A lysine on a helix is the most distinctive feature of this site: its charged tip invites an acid, while its long carbon stem can lie against an aromatic ring. It belongs to a ribosomal protein eL8/eL30/eS12/Gadd45 domain-containing protein from Staphylococcus felis, and the binder is an antibody Fv, with a heavy chain (HC) and a light chain (LC). Everything here, structures and binding effects alike, is computed; no binder was made or tested.

Target sequence: MNHQSFLNFLGIAMRAGKVKTGEAVILTELKKKQLKLVLIAKDASKNTQHQMINKCNTYQIPYRIVCDRFELGNALGKSARVNVGITDQGFAKKLISMIDE

Starting design, the first template: VH: EVQLVESGAEVKKPGASVKVSCKASGYTFEFYTMHWVRQAPGQRLEWMGWIRALNGKTKYSQKFQDRVTITRDTSASTAYMELSSLRSEDTAIYYCARARPPGIVSGGNSLGYVLIYWGQGTLVTVSS VL: QSALTQPASVSGSPGQSITISCTGTSSDVVNYDSVSWFQQHPGKAPKLMLYDVSLRPSGVSSRFSGSKSGNTASLTISGLQAEDEADYYCSSTLKGNRVVFGGGTKLTVL

Backbone model:
């Protein structure tokens, strides 16, 4: 995966209004089936990753573990982020294709 | 609820081929990797290969790469495993299993596949 | 044969703790941060008990725990119960994104 291209595209998704962040927001959107993909930082604690993975499995929302929290936050123009939600199927497919190369 | 439903048991003669199907439901089929794992009677689990449903890319075990072909039909949410030139030692239960893709860490390292959901298994018997 | 070696069998009495080892050849080949453990009862598909060395999927008892040291991952079952009698497999991802299973360990509860 080309990290810079991925992070640039994530920034485009953010500017298009297709990104959510914040654990409480992401959990709410998961329950509503509004998320199409969850990104989890690789340097999040094992407990943090585990809890989010279990939630994604419960609601059958795909997830990927990528990047560190600072890379994710910076792509969104924000501070460190351990969880990032994508609300659009088209953006989710493109991001997944970059990760799964 | 994730379900993986495999095709029925098969009896084949040596030299024939078999194609096992795995129909997936309860999730977005194209966003995951499907794996095939077999187990001969009383023997260990053997990984055969995987397919990325999104783009059809495959990876095969070196043991099976000359005889196995893994495919998918995204419109049917179904993966297939075909094993050719069957021998008696190919008698086994053939499982499909859905994995999360490996994660990518800073610096490009992979976290590996996790085979969380499994089909019920398909018995393939190869006998004369 | 397999890049991952397990003991062929282990046994324990109800209430005891047992440990099953999974030893690989080299960290250049095997990713010891991504070891999974599977339980398999006769006639059933394998069930994921642990992933990424020590993490439990939802619904798996906290009696199952995992660790690693060097090239060895370990599955520990505390408070052994009759239903824990099964075959146990470790698994990891090799360099090049291929998957490998250990040879399996038969656990007998006496």

Residues are numbered sequentially along each chain. The lysine is target K93. In the starting model HC E30 forms a salt bridge with it and HC F31 packs against it, along with P62, Q89 and I96. HC CDR-H3 covers Y63, R64 and I65, HC R52 reaches D100, and the LC meets H50. Each variant below carries one substitution and is compared with the current template.

Problem: HC Y32 sits in CDR-H1. Would Y32S strengthen how the binder grips the target?

Solution: No, predicted binding stays roughly where it was, and the template keeps Y32. The tyrosine packs against target P62; the serine has no lasting contact, and the neighboring E30 loses its salt bridge with K93. Little seems to hang on either contact in the model, though why their loss costs so little is not clear.

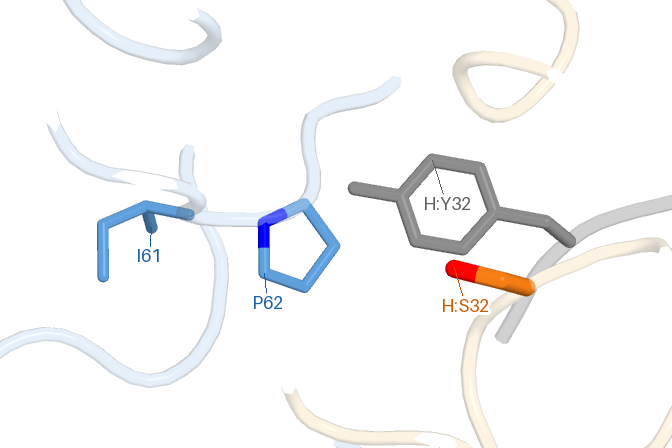
HC Y32S near target I61 and P62, with the old side chain in gray, the new one in orange and the target residues in blue. Here and below, any dashes link polar atoms that lie close in one sampled model; the discussion ignores those that don't recur across predictions.

Problem: HC I116 lies late in CDR-H3. Does the I116N variant enhance binding of the binder to the target?

Solution: No, binding is predicted to be unaltered, so the template stands. Isoleucine only grazes target N57, and asparagine does the same. A polar side chain probably changes little where contact is this light.

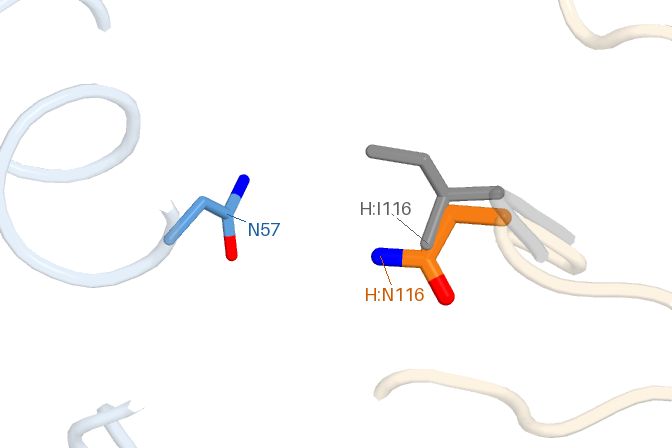
HC I116N near target N57.

Problem: HC P101 is in the middle of CDR-H3. What's the binding verdict on P101L?

Solution: Unfavorable: weaker binding is predicted, and P101 is retained. The proline packs against target R64. The variant's placement is too uncertain to say what the leucine touches. One possible reason is that proline stiffens the loop's backbone and leucine does not.

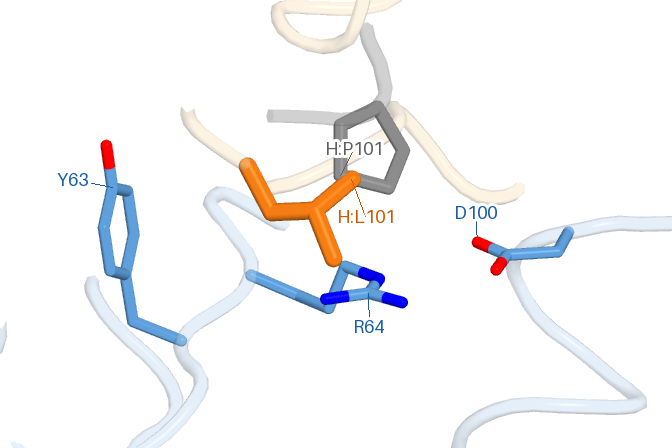
HC P101L laid onto the earlier design's pose, near target Y63, R64 and D100.

Problem: HC G103 is another CDR-H3 position, with no side chain to offer. How would you describe the impact of G103L on binding?

Solution: Negative, most likely, by the model's prediction; the glycine stays. It makes only slight contact with target I65, whereas the leucine packs against both Y63 and I65. The added contacts point the other way from the outcome, so they do not explain it.

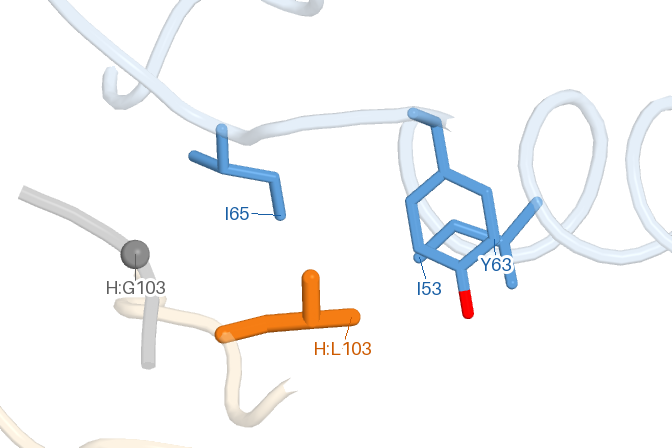
HC G103L near target I53, Y63 and I65.

Problem: Back at HC I116, the next substitution keeps the side chain greasy. Would I116L strengthen how the binder grips the target?

Solution: No, the predicted grip is about the same, and I116 remains in the template. The isoleucine's light touch on target N57 disappears, with no steady contact in its place. Like asparagine here, leucine suggests that this position contributes little.

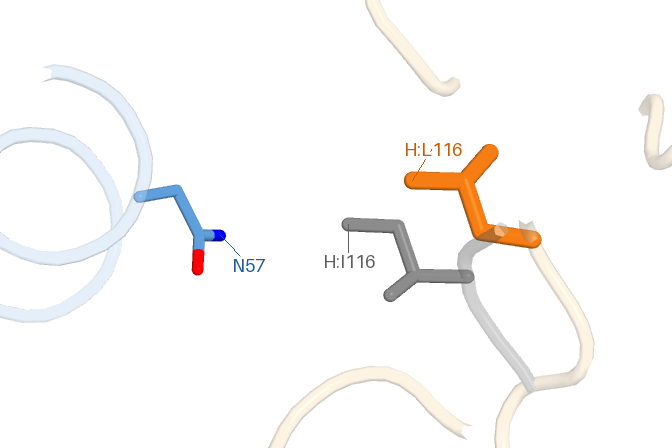
HC I116L near target N57.

Problem: HC R52 belongs to CDR-H2. Does the R52Y variant enhance binding of the binder to the target?

Solution: No, it is predicted to reduce binding, and the arginine stays. The R52 side chain hydrogen-bonds to the backbone of target D100 and packs against that residue. The tyrosine variant has no dependable pose, so its own contacts are unknown. A likely factor is the loss of a positive charge beside an acidic residue.

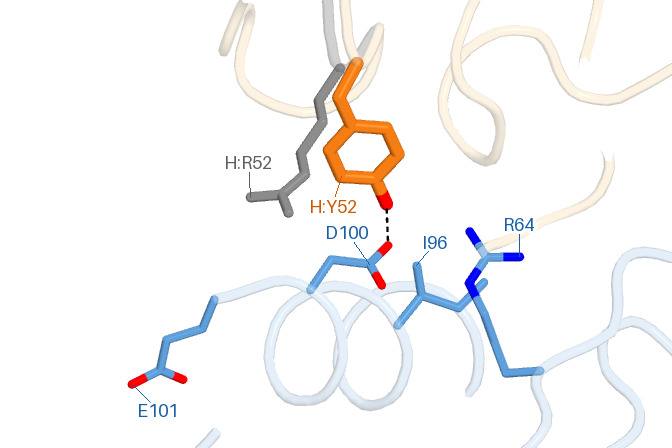
HC R52Y near target R64, I96, D100 and E101.

Problem: HC Y32 returns, this time with a small, greasy replacement. What's the binding verdict on Y32V?

Solution: Unfavorable: the prediction is weaker binding, and Y32 is kept. Tyrosine's packing against target P62 is the contact at stake, but the valine variant cannot be placed reliably. Losing the ring is not a sufficient explanation, since serine lacks it too and roughly holds level. The contacts leave the difference unexplained.

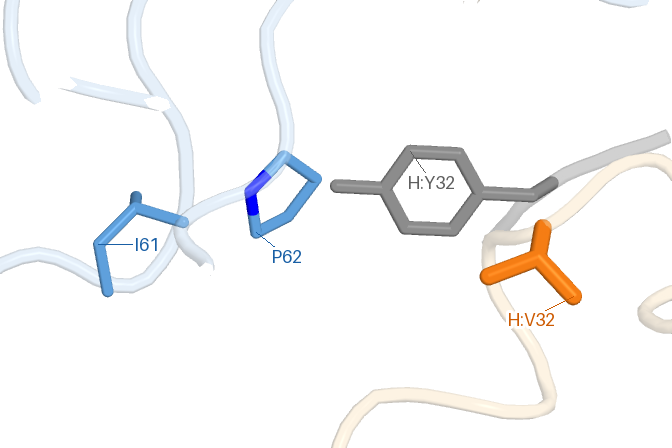
HC Y32V near target I61 and P62.

Problem: HC L111 is in the later part of CDR-H3. How would you describe the impact of L111R on binding?

Solution: Negligible, most likely, as predicted; L111 stays in the template. The leucine packs against target I65. The arginine still does so and adds a hydrogen bond to Q49. That extra bond brings no visible gain, perhaps because burying part of a charged side chain has a cost of its own.

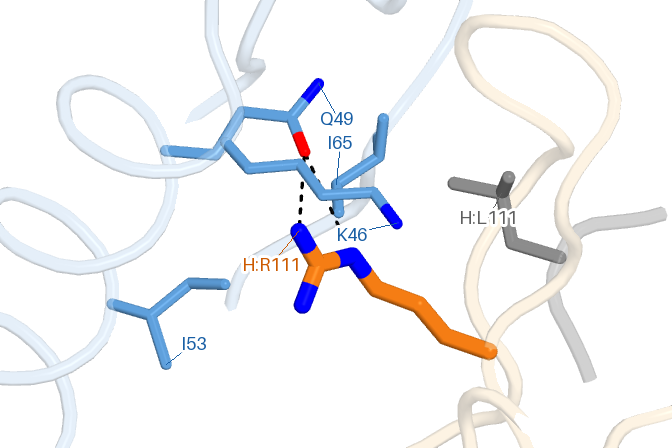
HC L111R near target K46, Q49, I53 and I65.

Problem: HC P101 is tested again, now with a long, flexible side chain. Would P101M strengthen how the binder grips the target?

Solution: No, the grip is predicted to be far weaker, and the proline remains. P101 packs against target R64, while the methionine variant gives no trustworthy picture of its contacts. As with leucine, the loss of proline's stiffness may be to blame.

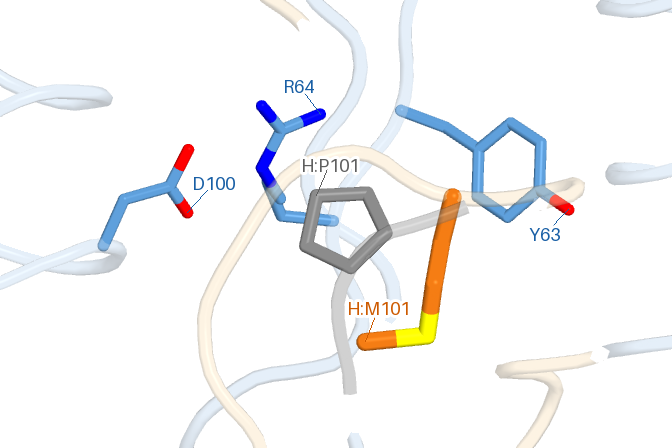
HC P101M laid onto the earlier design's pose, near target Y63, R64 and D100.

Problem: At HC G103, the substitution is now a small polar one. Does the G103S variant enhance binding of the binder to the target?

Solution: No, binding is predicted to be essentially unaltered, and G103 is kept. Glycine's faint contact with target I65 becomes true packing with serine. The gain is probably minor because serine is small and polar, while I65 is greasy.

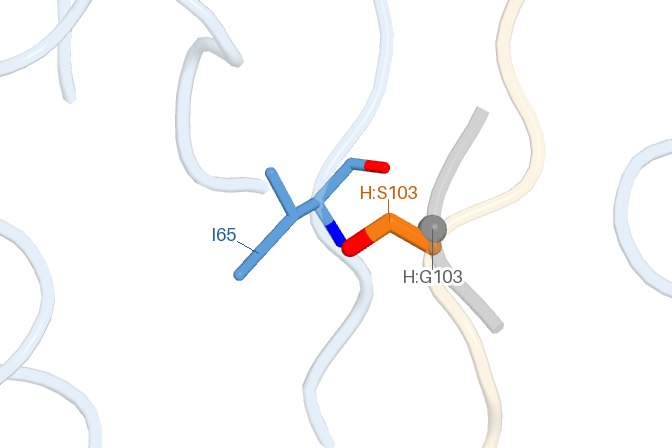
HC G103S near target I65.

Problem: HC F31, in CDR-H1, is an aromatic residue. What's the binding verdict on F31E?

Solution: Unfavorable: much weaker binding is predicted, and the phenylalanine stays. F31 packs against target P62, Q89, K93 and I96, and its backbone hydrogen-bonds to R64. The glutamate variant has no firm pose. An acid might appeal to K93, but it cannot replace the greasy ring beside P62 and I96, which is the likelier reason for the loss.

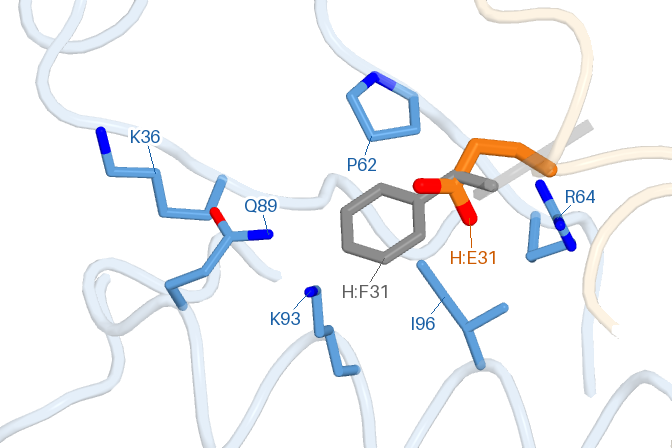
HC F31E near target K36, P62, R64, Q89, K93 and I96.

Problem: HC L54 is in CDR-H2. How would you describe the impact of L54N on binding?

Solution: Negative, most likely, in the model's estimate, and L54 remains. The leucine packs against target S97; the asparagine only brushes S97 and D100. Elsewhere, HC R100 gains a hydrogen bond to Y63, evidently without making up the difference. Asparagine is more polar than leucine, which may make it a poorer packing partner here.

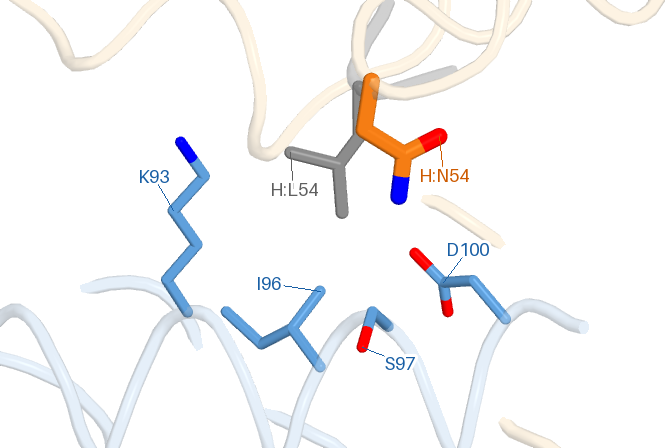
HC L54N near target K93, I96, S97 and D100.

Problem: At HC L111, the side chain is now removed altogether. Would L111G strengthen how the binder grips the target?

Solution: No, the grip is predicted to stay about where it was, and the template is unchanged. The leucine's packing against target I65 vanishes and nothing steady replaces it. With arginine also neutral here, the contact looks dispensable in the model.

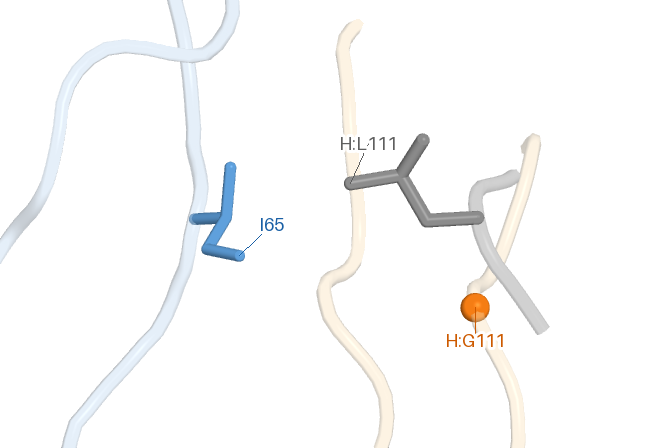
HC L111G near target I65.

Problem: HC G103 now receives a long, positively charged side chain. Does the G103K variant enhance binding of the binder to the target?

Solution: No, predicted binding is much the same, and the glycine is retained. The lysine packs against target I65, which glycine barely meets, but HC L111 gives up its own packing there. One contact seems to be traded for another.

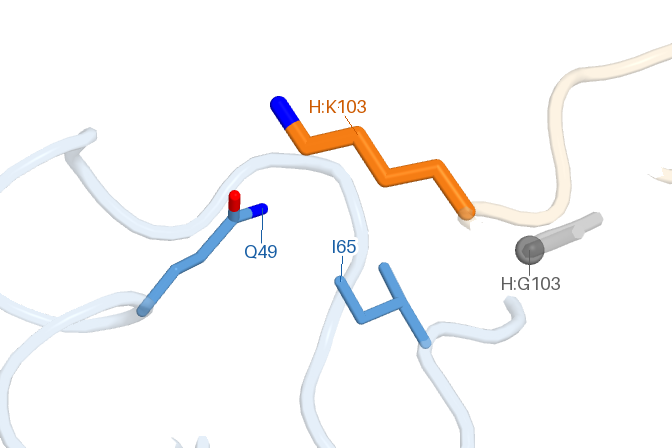
HC G103K near target Q49 and I65.

Problem: LC L55 sits in CDR-L2. What's the binding verdict on L55F?

Solution: Favorable: stronger binding is predicted, and L55F is carried into the new template. Leucine and phenylalanine both pack against target H50, and LC D52 now packs there as well. The larger aromatic ring may simply suit the histidine's own ring better.

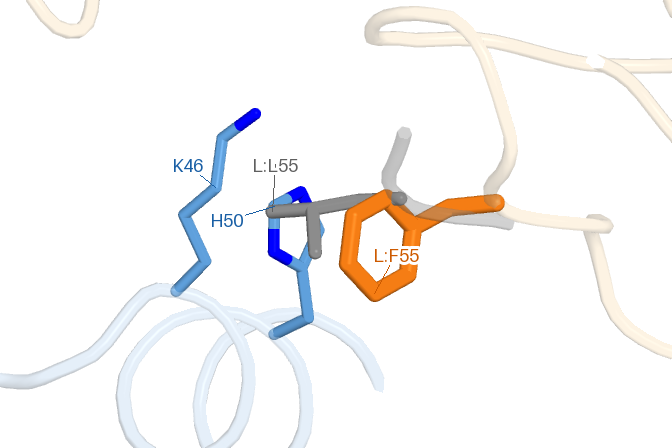
LC L55F near target K46 and H50.

Problem: LC D52 is also in CDR-L2. With F55 in place, how would you describe the impact of D52H on binding?

Solution: Negative, most likely, according to the prediction, so D52 stays beside F55. The aspartate hydrogen-bonds to target H50 and packs against it; the histidine keeps no steady contact. An acid is probably the better partner for H50 than a second histidine.

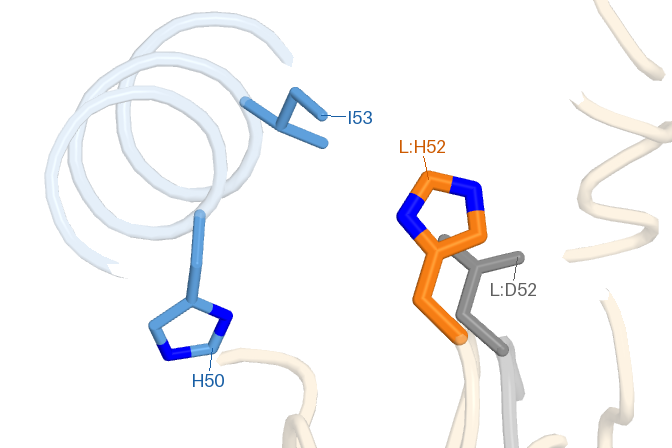
LC D52H near target H50 and I53.

Problem: HC R100 is in CDR-H3. Would R100L strengthen how the binder grips the target?

Solution: Yes, it is predicted to strengthen binding, and it joins L55F in the template. The arginine packs against target Y63; the leucine touches Y63 and N57 only lightly, while HC I104 now packs against I65. A plausible reason is that the arginine's charge had no acidic partner among its contacts.

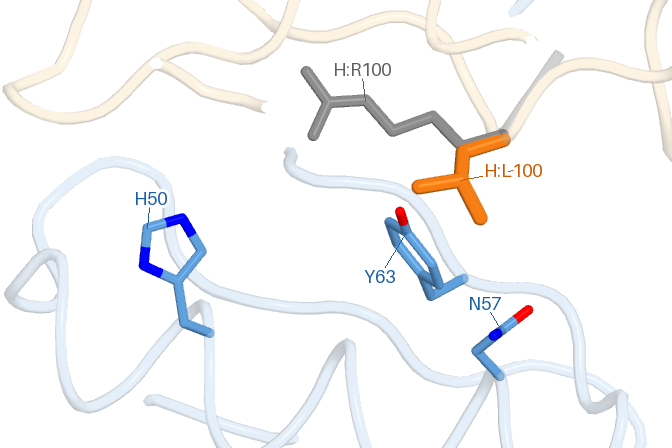
HC R100L near target H50, N57 and Y63.

The best design overall is this last template, carrying HC R100L and LC L55F. It is predicted to bind far better than the starting design, and its modelled interface is confident.

Final design: VH: EVQLVESGAEVKKPGASVKVSCKASGYTFEFYTMHWVRQAPGQRLEWMGWIRALNGKTKYSQKFQDRVTITRDTSASTAYMELSSLRSEDTAIYYCARALPPGIVSGGNSLGYVLIYWGQGTLVTVSS VL: QSALTQPASVSGSPGQSITISCTGTSSDVVNYDSVSWFQQHPGKAPKLMLYDVSFRPSGVSSRFSGSKSGNTASLTISGLQAEDEADYYCSSTLKGNRVVFGGGTKLTVL

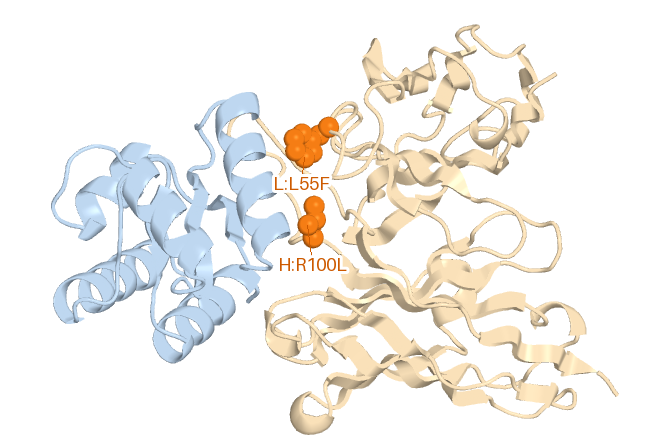
The whole final complex, with the target in pale blue, the binder in pale orange and the side chains that differ from the start as orange spheres.

What does this target want from a binder? Around K93, P62 and I96, the predictions favor an aromatic residue at HC 31 and warn strongly against an acid there. Next to it, HC L54 should stay greasy, since polar asparagine is predicted to do worse. At D100, a positively charged side chain at HC 52 is favored over tyrosine.

At H50, the predictions favor a pair on the LC: an acid at 52 and a large aromatic ring at 55. In CDR-H3, proline at 101 is best left alone, as both flexible replacements are predicted to lose, one of them badly. Near Y63, uncharged leucine at HC 100 is favored over arginine.

Other positions are more forgiving. HC 111 and 116 accept quite different side chains with little predicted change. HC G103 tolerates serine or lysine but not leucine, and HC Y32 tolerates serine but not valine, for reasons the contacts do not reveal. The broader caution is to avoid counting contacts as gains in themselves: added packing at G103 and an added hydrogen bond at L111 bring no predicted benefit.